A binder for this site on the GHKL domain-containing protein of Lactiplantibacillus plantarum has to satisfy two kinds of chemistry: a strand edge with backbone groups open to hydrogen bonding, and neighboring helices that mix nonpolar and charged side chains. All structures and outcomes here are model predictions, and none comes from an experiment.

Target sequence: MVDVVRIVGNLLDNAIDAAKSTPDKQVTCAFNSLHETKEISVRNSTNKKLDVNKMFELGASTKGSQRGFGLSNVQQLVDRQKNFFLDVDSKNDRVIITLTILEEE

Starting minibinder, 78 residues: NEKREEERTGTIRFEDGLSADVTFRFTREGEREVLELTVRIVPSPSNPEIDESFESYLRFARSLLLLFLLYFFYIFSN

Modelled complex:
């Protein structure tokens, strides 16, 4: 549970940081539960498409030491759990990042 | 058994003149549960060029997280 809260917190911080400079200033958090699968999605507005590869590569190089958390921190937390999966869907007007958790019990 | 849907919308006001429209939606259909929280920051009409401070956005993030966790884990998952 602690790792889920940390991942979602980082996703929300990332979403707010991106959305605050857009006209829409919109963030959505959704939870979907079915059987042994839980999904947490964080959606934010954007006014330009994001370079997904750059987001994952630049965690240390952006001088963002405390400015905000990049996706590299989220990726590291997700990689510690074999039943966690991370997906990014980026378009011109919105980004959705989804954490999927497969529960075996 | 039956499909259940609930939607609530409200406005949260911040001290610096910002406000946020908040929409909460809950859907349950059989074993599937979907909980959705949407927040939109509304620009101040009296001073639209005042930059929203980073502190205001952080405070908003904490409020979003707390509301989401409390609502999901305590009230609806039982």
């Amino acid at each position: 549970m602690v790792d889920v809260v940390r991942i979602v917190g980082n996703l929300l911080d990332n979403a707010i940081d991106a959305a605050k400079s857009t006209p829409d200033k919109q963030v959505t958090c959704a939870f979907n539960s079915l059987h042994e699968t839980k999904e947490i999605s964080v959606r934010n507005s954007t006014n330009k498409k994001l370079d997904v590869n750059k987001m994952f590569e630049l965690g240390a190089s952006t001088k963002g030491s405390q400015r905000g958390f990049g996706l590299s921190n989220v990726q590291q937390l997700v990689d510690r759990q074999k039943n966690f999966f991370l997906d990014v869907d980026s378009k011109n007007d919105r980004v959705i990042i989804t954490l999927t958790i497969l529960e075996e019990e | 058994n039956e499909k259940r849907e609930e939607e609530r919308t409200g406005t949260i006001r911040f001290e610096d003149g910002l406000s946020a429209d908040v929409t909460f939606r809950f859907t349950r259909e059989g074993e599937r549960e979907v909980l959705e929280l949407t927040v939109r920051i509304v620009p101040s009409p009296s001073n639209p060029e005042i930059d929203e401070s980073f502190e205001s956005y952080l405070r908003f993030a904490r409020s979003l997280l707390l509301l989401f966790l409390l609502y999901f884990f305590y009230i609806f998952s039982n």

The binder's third strand pairs with the target's stretch from Lys25 to Ser33, and its helix lies alongside. Residues below belong to the binder unless they are called the target's.

The first design makes the swap Glu52Trp, at a loop position with no lasting target contact. Predicted affinity is about unchanged, so the start remains the best design so far. The tryptophan finds no stable partner either, which probably leaves its large ring with little to contribute.

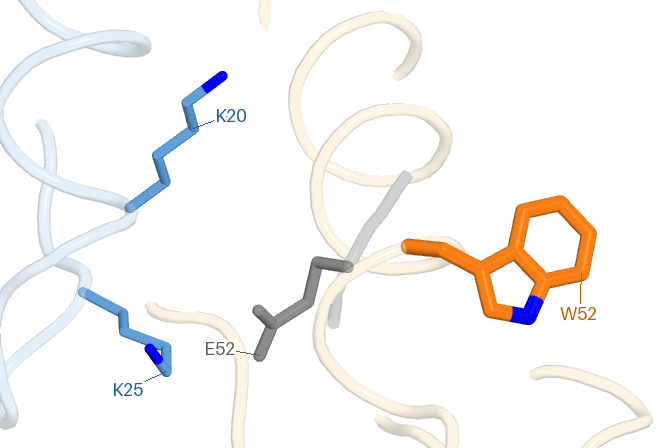
Glu52Trp with target Lys20 and Lys25, showing the old side chain in gray, the new one in orange and target residues in blue. These views use one predicted model apiece and draw its polar contacts as dashes; the text counts only contacts that most of the models share.

Val34Gln/Glu36Tyr alters the pairing strand, where Val34 rests on target Asn32 and Glu36 on target Thr28 and Ala30. The pair is predicted to be harmful. The binder can no longer be placed reliably, so the new contacts are unknown and neither swap can be singled out.

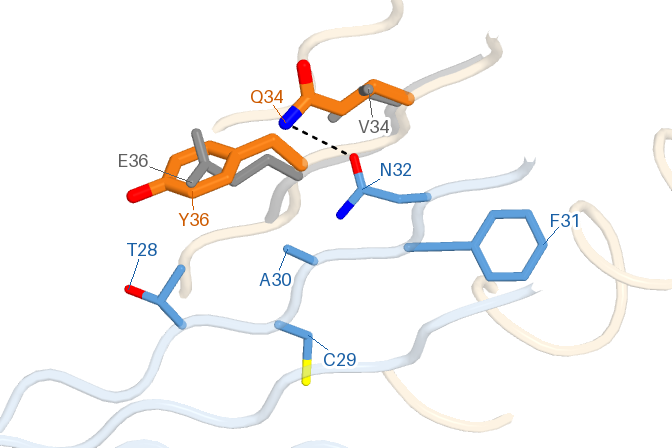
Val34Gln/Glu36Tyr with the target strand from Thr28 to Asn32.

In Glu33Arg/Glu36Asp, the first glutamate shares a backbone hydrogen bond with target Ser33, and the second lies against target Thr28 and Ala30. The result is a predicted loss, with no trustworthy binding geometry. Aspartate may be too short to cover the same surface, though the charge reversal could also matter.

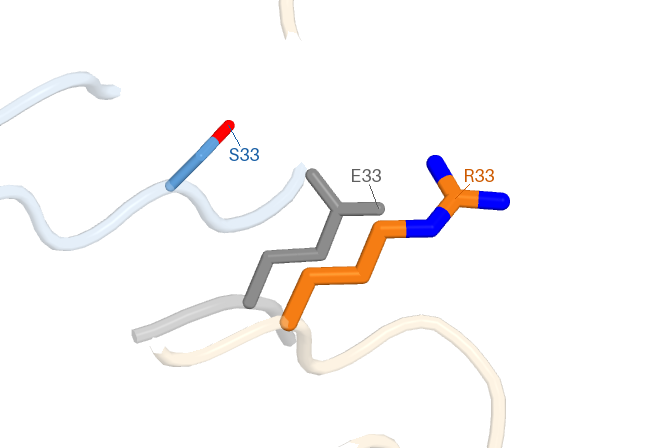
Glu33Arg with target Ser33, the variant overlaid on the earlier design's pose.

Tyr57Met/Leu65Thr changes the helix, where Tyr57 has no regular partner and Leu65 touches target Val8 and Leu12. The swaps are predicted to be harmless, but bring no gain and are not kept. Thr65 meets target Leu12 and Cys29, suggesting that a smaller, partly polar residue can serve here.

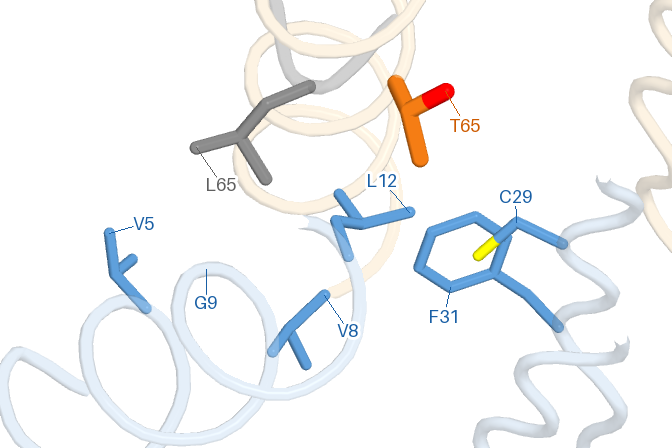
Leu65Thr with target Val8, Leu12 and Cys29.

Val34Pro/Leu65Phe replaces the strand valine beside target Asn32 and the helix leucine against target Val8 and Leu12. Predicted affinity decreases sharply, and the binder's placement becomes uncertain. Proline lacks a backbone NH and tends to distort strands, while phenylalanine might crowd the target helix; either could contribute.

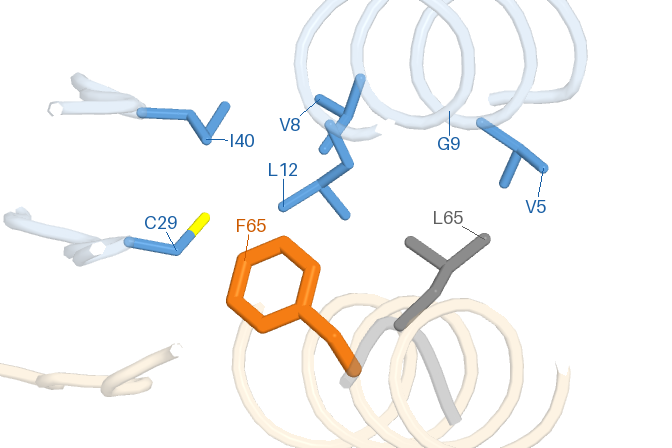
Leu65Phe with target Val8, Leu12, Cys29 and Ile40.

Leu37Trp/Thr38Asn falls in the middle of the strand. Leu37 bonds through its backbone to target Cys29, while Thr38 touches target Gln26 and Thr28 and hydrogen-bonds to the latter. This design is inferior by the score and has no dependable pose. Tryptophan's bulk, or the loss of a strand-favoring threonine, may upset the pairing.

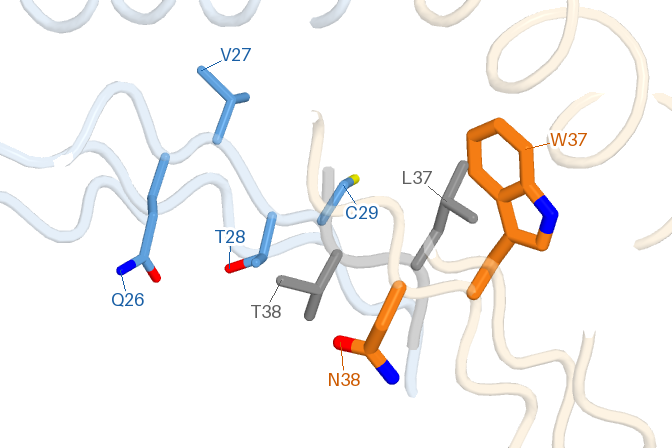
Leu37Trp/Thr38Asn with target Gln26 through Cys29.

Tyr57Leu changes only the helix tyrosine, which makes no consistent contact with the target. The design is level with the start by the score and is set aside. Leucine stays out of the interface too, the likely reason this position tolerates different side chains.

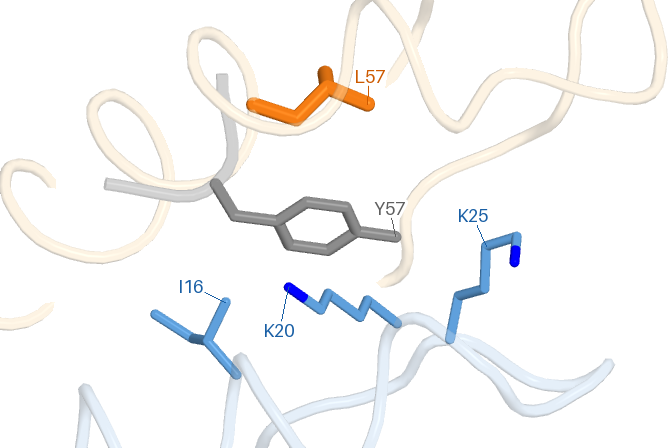
Tyr57Leu with target Ile16, Lys20 and Lys25.

Glu33Val/Ile41Met alters both ends of the strand. Glu33 pairs with the backbone of target Ser33, and Ile41 both pairs with and leans on target Lys25. Predicted affinity increases, making this the best design so far. The new residues keep those contacts, and Leu66 now reaches target Leu12. Valine's preference for strands or methionine's flexibility may help, but their effects are not separated.

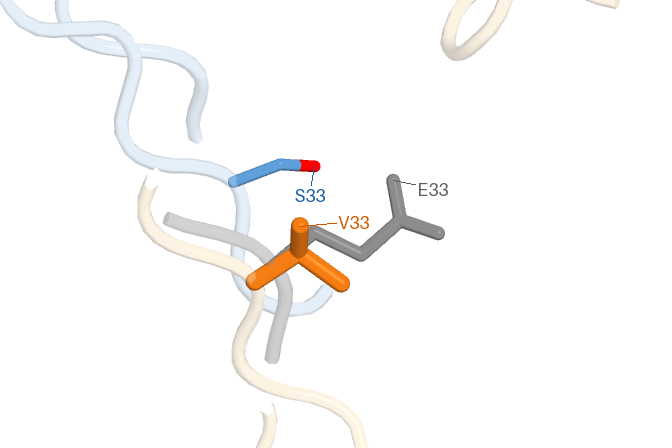
Glu33Val with target Ser33.

On that new background comes Glu31Asp/Arg62Lys. Loop residue Glu31 touches and hydrogen-bonds to target His35, and helix residue Arg62 forms a salt bridge with target Asp13. There is neither a predicted gain nor a loss, and the swaps are dropped. Asp31 keeps the contact without the hydrogen bond. Lys62 preserves the bridge, and Arg59 adds bridges to target Asp13 and Asp17, perhaps compensating.

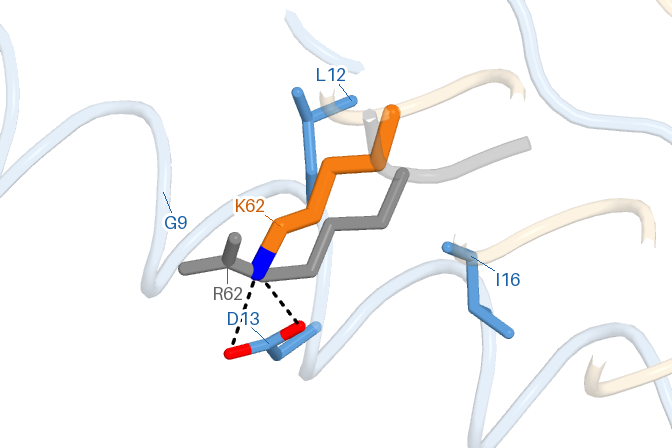
Arg62Lys with target Leu12, Asp13 and Ile16.

Leu35Ala/Phe76Tyr changes a strand residue and a helix residue that both press against target Phe31, with Leu35 also bonding to its backbone. The predicted gain is large, and both swaps carry forward. Ala35 keeps only the backbone bond, Tyr76 stays against target Phe31, and Ser77 gains a hydrogen bond to target Glu103. A smaller residue at 35 may let the helix settle better, although the tyrosine could share the credit.

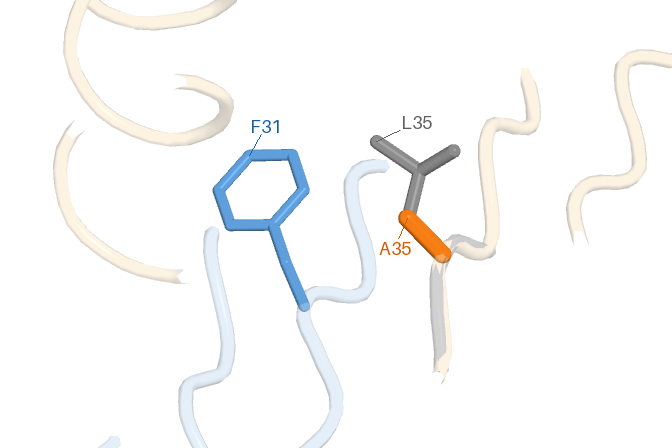
Leu35Ala with target Phe31.

Glu36Ser/Leu65Val shortens the strand glutamate on target Thr28 and Ala30, and the helix leucine now among target Leu12, Val27 and Cys29. It is inferior by the score to the best design so far. Ser36 loses target Thr28 and Val65 loses target Val27. Thinner packing is a plausible cause, though the earlier tolerance of Thr65 cautions against blaming size at 65 alone.

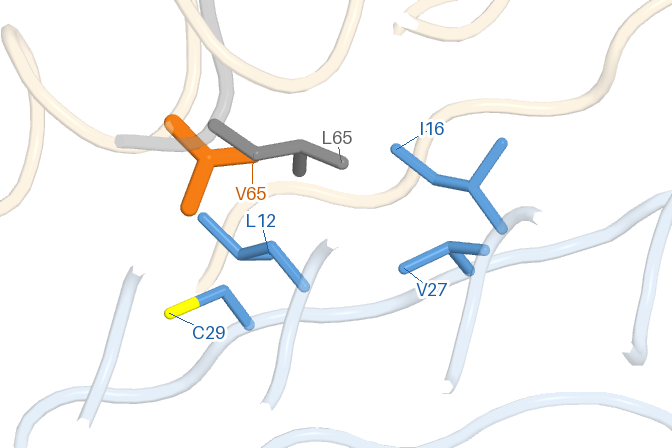
Leu65Val with target Leu12, Val27 and Cys29.

Tyr76Lys replaces the ring at the helix end that lies against target Phe31. This swap is predicted to be harmful. Lysine makes no persistent contact, the bond from Ser77 to target Glu103 disappears, and Phe73 leaves target Met1. An aromatic ring probably holds this end down in a way that a flexible, charged chain cannot.

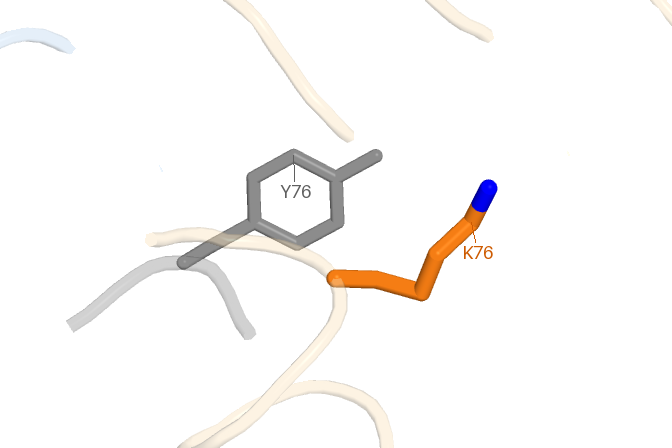
Tyr76Lys, with the old binder overlaid on the new pose and no target residue near enough to draw.

Pro43Gln changes a loop proline that sits against target Lys25. Predicted affinity holds about steady, and the proline stays. Glutamine only grazes that lysine, suggesting that this peripheral contact is worth little.

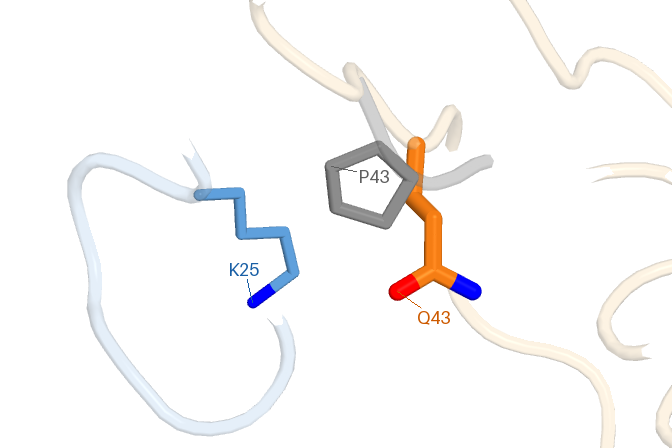
Pro43Gln with target Lys25.

Ala35Leu/Met41Phe enlarges two strand residues: Ala35 pairs with the backbone of target Phe31, and Met41 pairs with and touches target Lys25. The outcome is a predicted loss. Both backbone bonds survive and Phe41 reaches target Ile16, but Leu35 gains no packing against target Phe31. This fits a preference for a small residue at 35, without ruling out a cost from the phenylalanine.

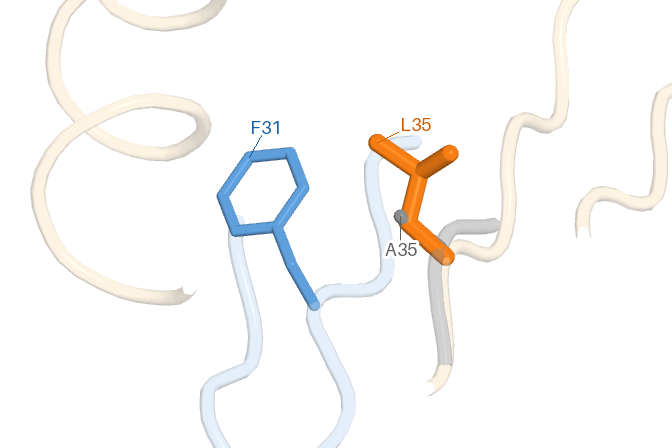
Ala35Leu with target Phe31.

Leu66Glu puts a charge at a helix position that contacts target Val8 and Leu12. It is predicted to be helpful and joins the best design so far. Glu66 still touches target Leu12, presumably through its methylene groups, while Met41 gains target Ala19 and Lys20. Some contacts lapse, including that of Leu58 with target Ile16. The benefit may come from a shift in how the binder sits, since the glutamate has no salt bridge to explain it.

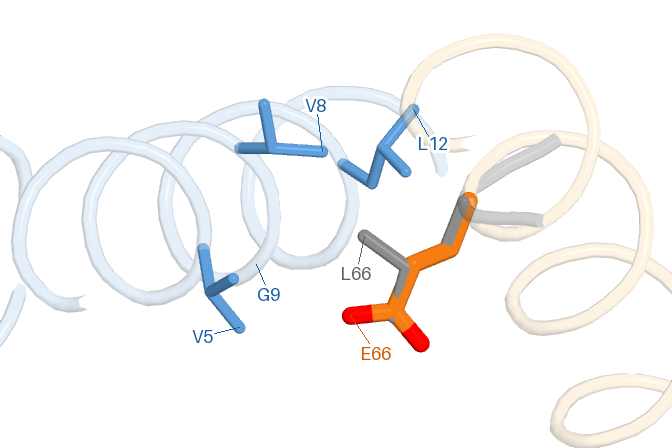
Leu66Glu with target Val5, Val8, Gly9 and Leu12.

Leu58Ile moves the branch point of a helix side chain resting on target Lys20. Predicted affinity decreases. Ile58 keeps that contact and adds target Ile16, yet Met41 loses target Ala19 and Lys20. Branching next to the backbone suits a helix less well and may disturb the nearby packing.

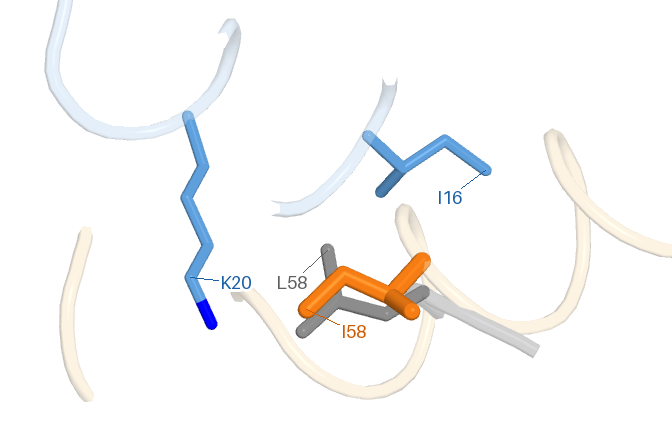
Leu58Ile with target Ile16 and Lys20.

Leu58Gln/Phe72Met exchanges two helix residues, the leucine on target Lys20 and a ring on target Phe31. By the score, the design is inferior. Gln58 shifts to target Ile16, Met72 stays on target Phe31, and Met41 again parts from target Ala19 and Lys20. Leucine's shape may matter at 58, but removing the ring could also be costly.

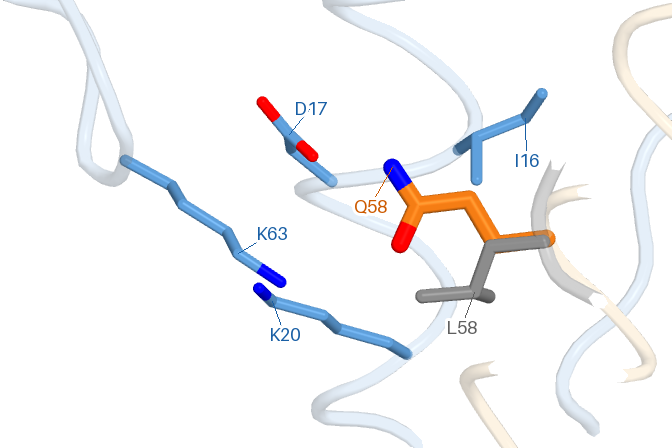
Leu58Gln with target Ile16, Asp17 and Lys20.

Glu31Asp/Glu52Lys involves two loops, with Glu31 hydrogen-bonded to target His35 and Glu52 now just brushing target Lys20. Together the swaps are predicted to be harmful. Asp31 loses the hydrogen bond, Lys52 has no stable partner, and Met41 leaves target Ala19 and Lys20. Because Asp31 is tolerated in an earlier pair, repulsion between Lys52 and target Lys20 is a reasonable suspect.

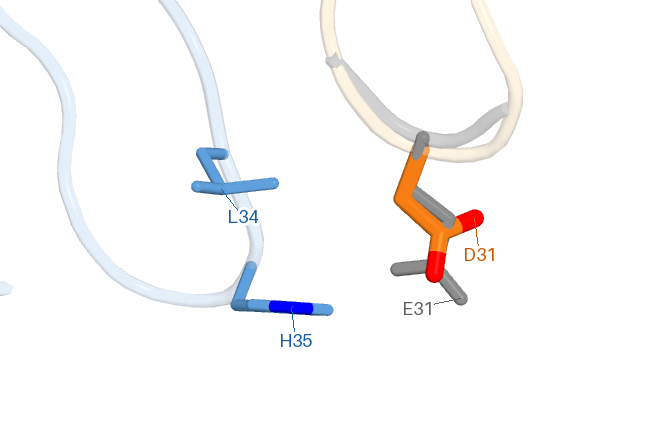
Glu31Asp with target Leu34 and His35.

Glu52Gln removes the charge from the same loop residue at the fringe of target Lys20. This gives a predicted loss. Gln52 holds no contact, and Met41 loses target Ala19 and Lys20. A loose attraction to the lysine may help in this arrangement, but tryptophan is tolerated here in the starting design, so any such effect seems to depend on the background.

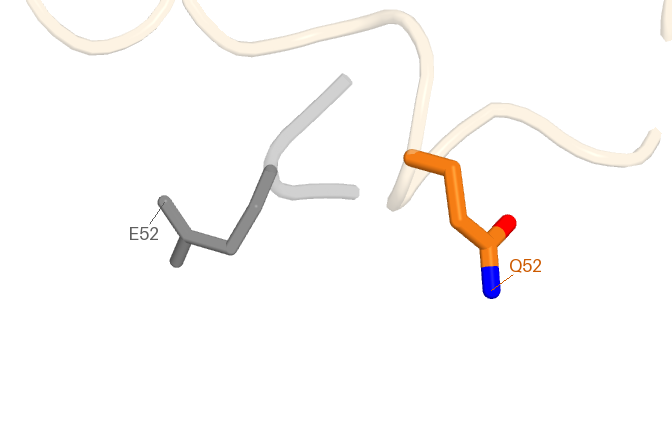
Glu52Gln, with the old binder overlaid on the new pose and no target residue within drawing range.

The best design overall is Glu33Val/Leu35Ala/Ile41Met/Leu66Glu/Phe76Tyr. It is far superior to the start by the score, and its interface is predicted with confidence.

Final sequence: NEKREEERTGTIRFEDGLSADVTFRFTREGERVVAELTVRMVPSPSNPEIDESFESYLRFARSLLELFLLYFFYIYSN

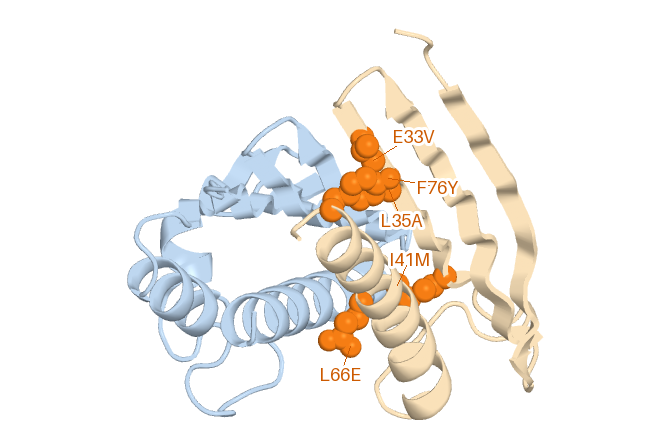
The whole final complex, with the target pale blue, the binder pale orange and side chains that differ from the start as orange spheres.

The predictions favor a binder whose strand pairs with the target's, with backbone bonds from positions 33, 35, 37, 39 and 41 to target Ser33, Phe31, Cys29, Val27 and Lys25, respectively. The preferred side chains are valine at 33, a small alanine at 35, glutamate at 36, a hydrogen-bonding threonine at 38 and a flexible methionine at 41, although all of that evidence comes from paired swaps.

Along the helix, they favor leucines at 65 and 69 over the nonpolar surface around target Cys29, and aromatic rings at 72, 73 and 76 around target Phe31, with the clearest evidence at 76. Leucine is preferred at 58 and glutamate at 66, while a positive residue at 62 pairs with target Asp13. Positions 43 and 57 accept the swaps tried.

The predicted losses argue against lysine at 76, isoleucine at 58 and, in the final background, removing the negative charge at 52. Less directly, they also argue against proline in the pairing strand and added bulk at 35 or 37.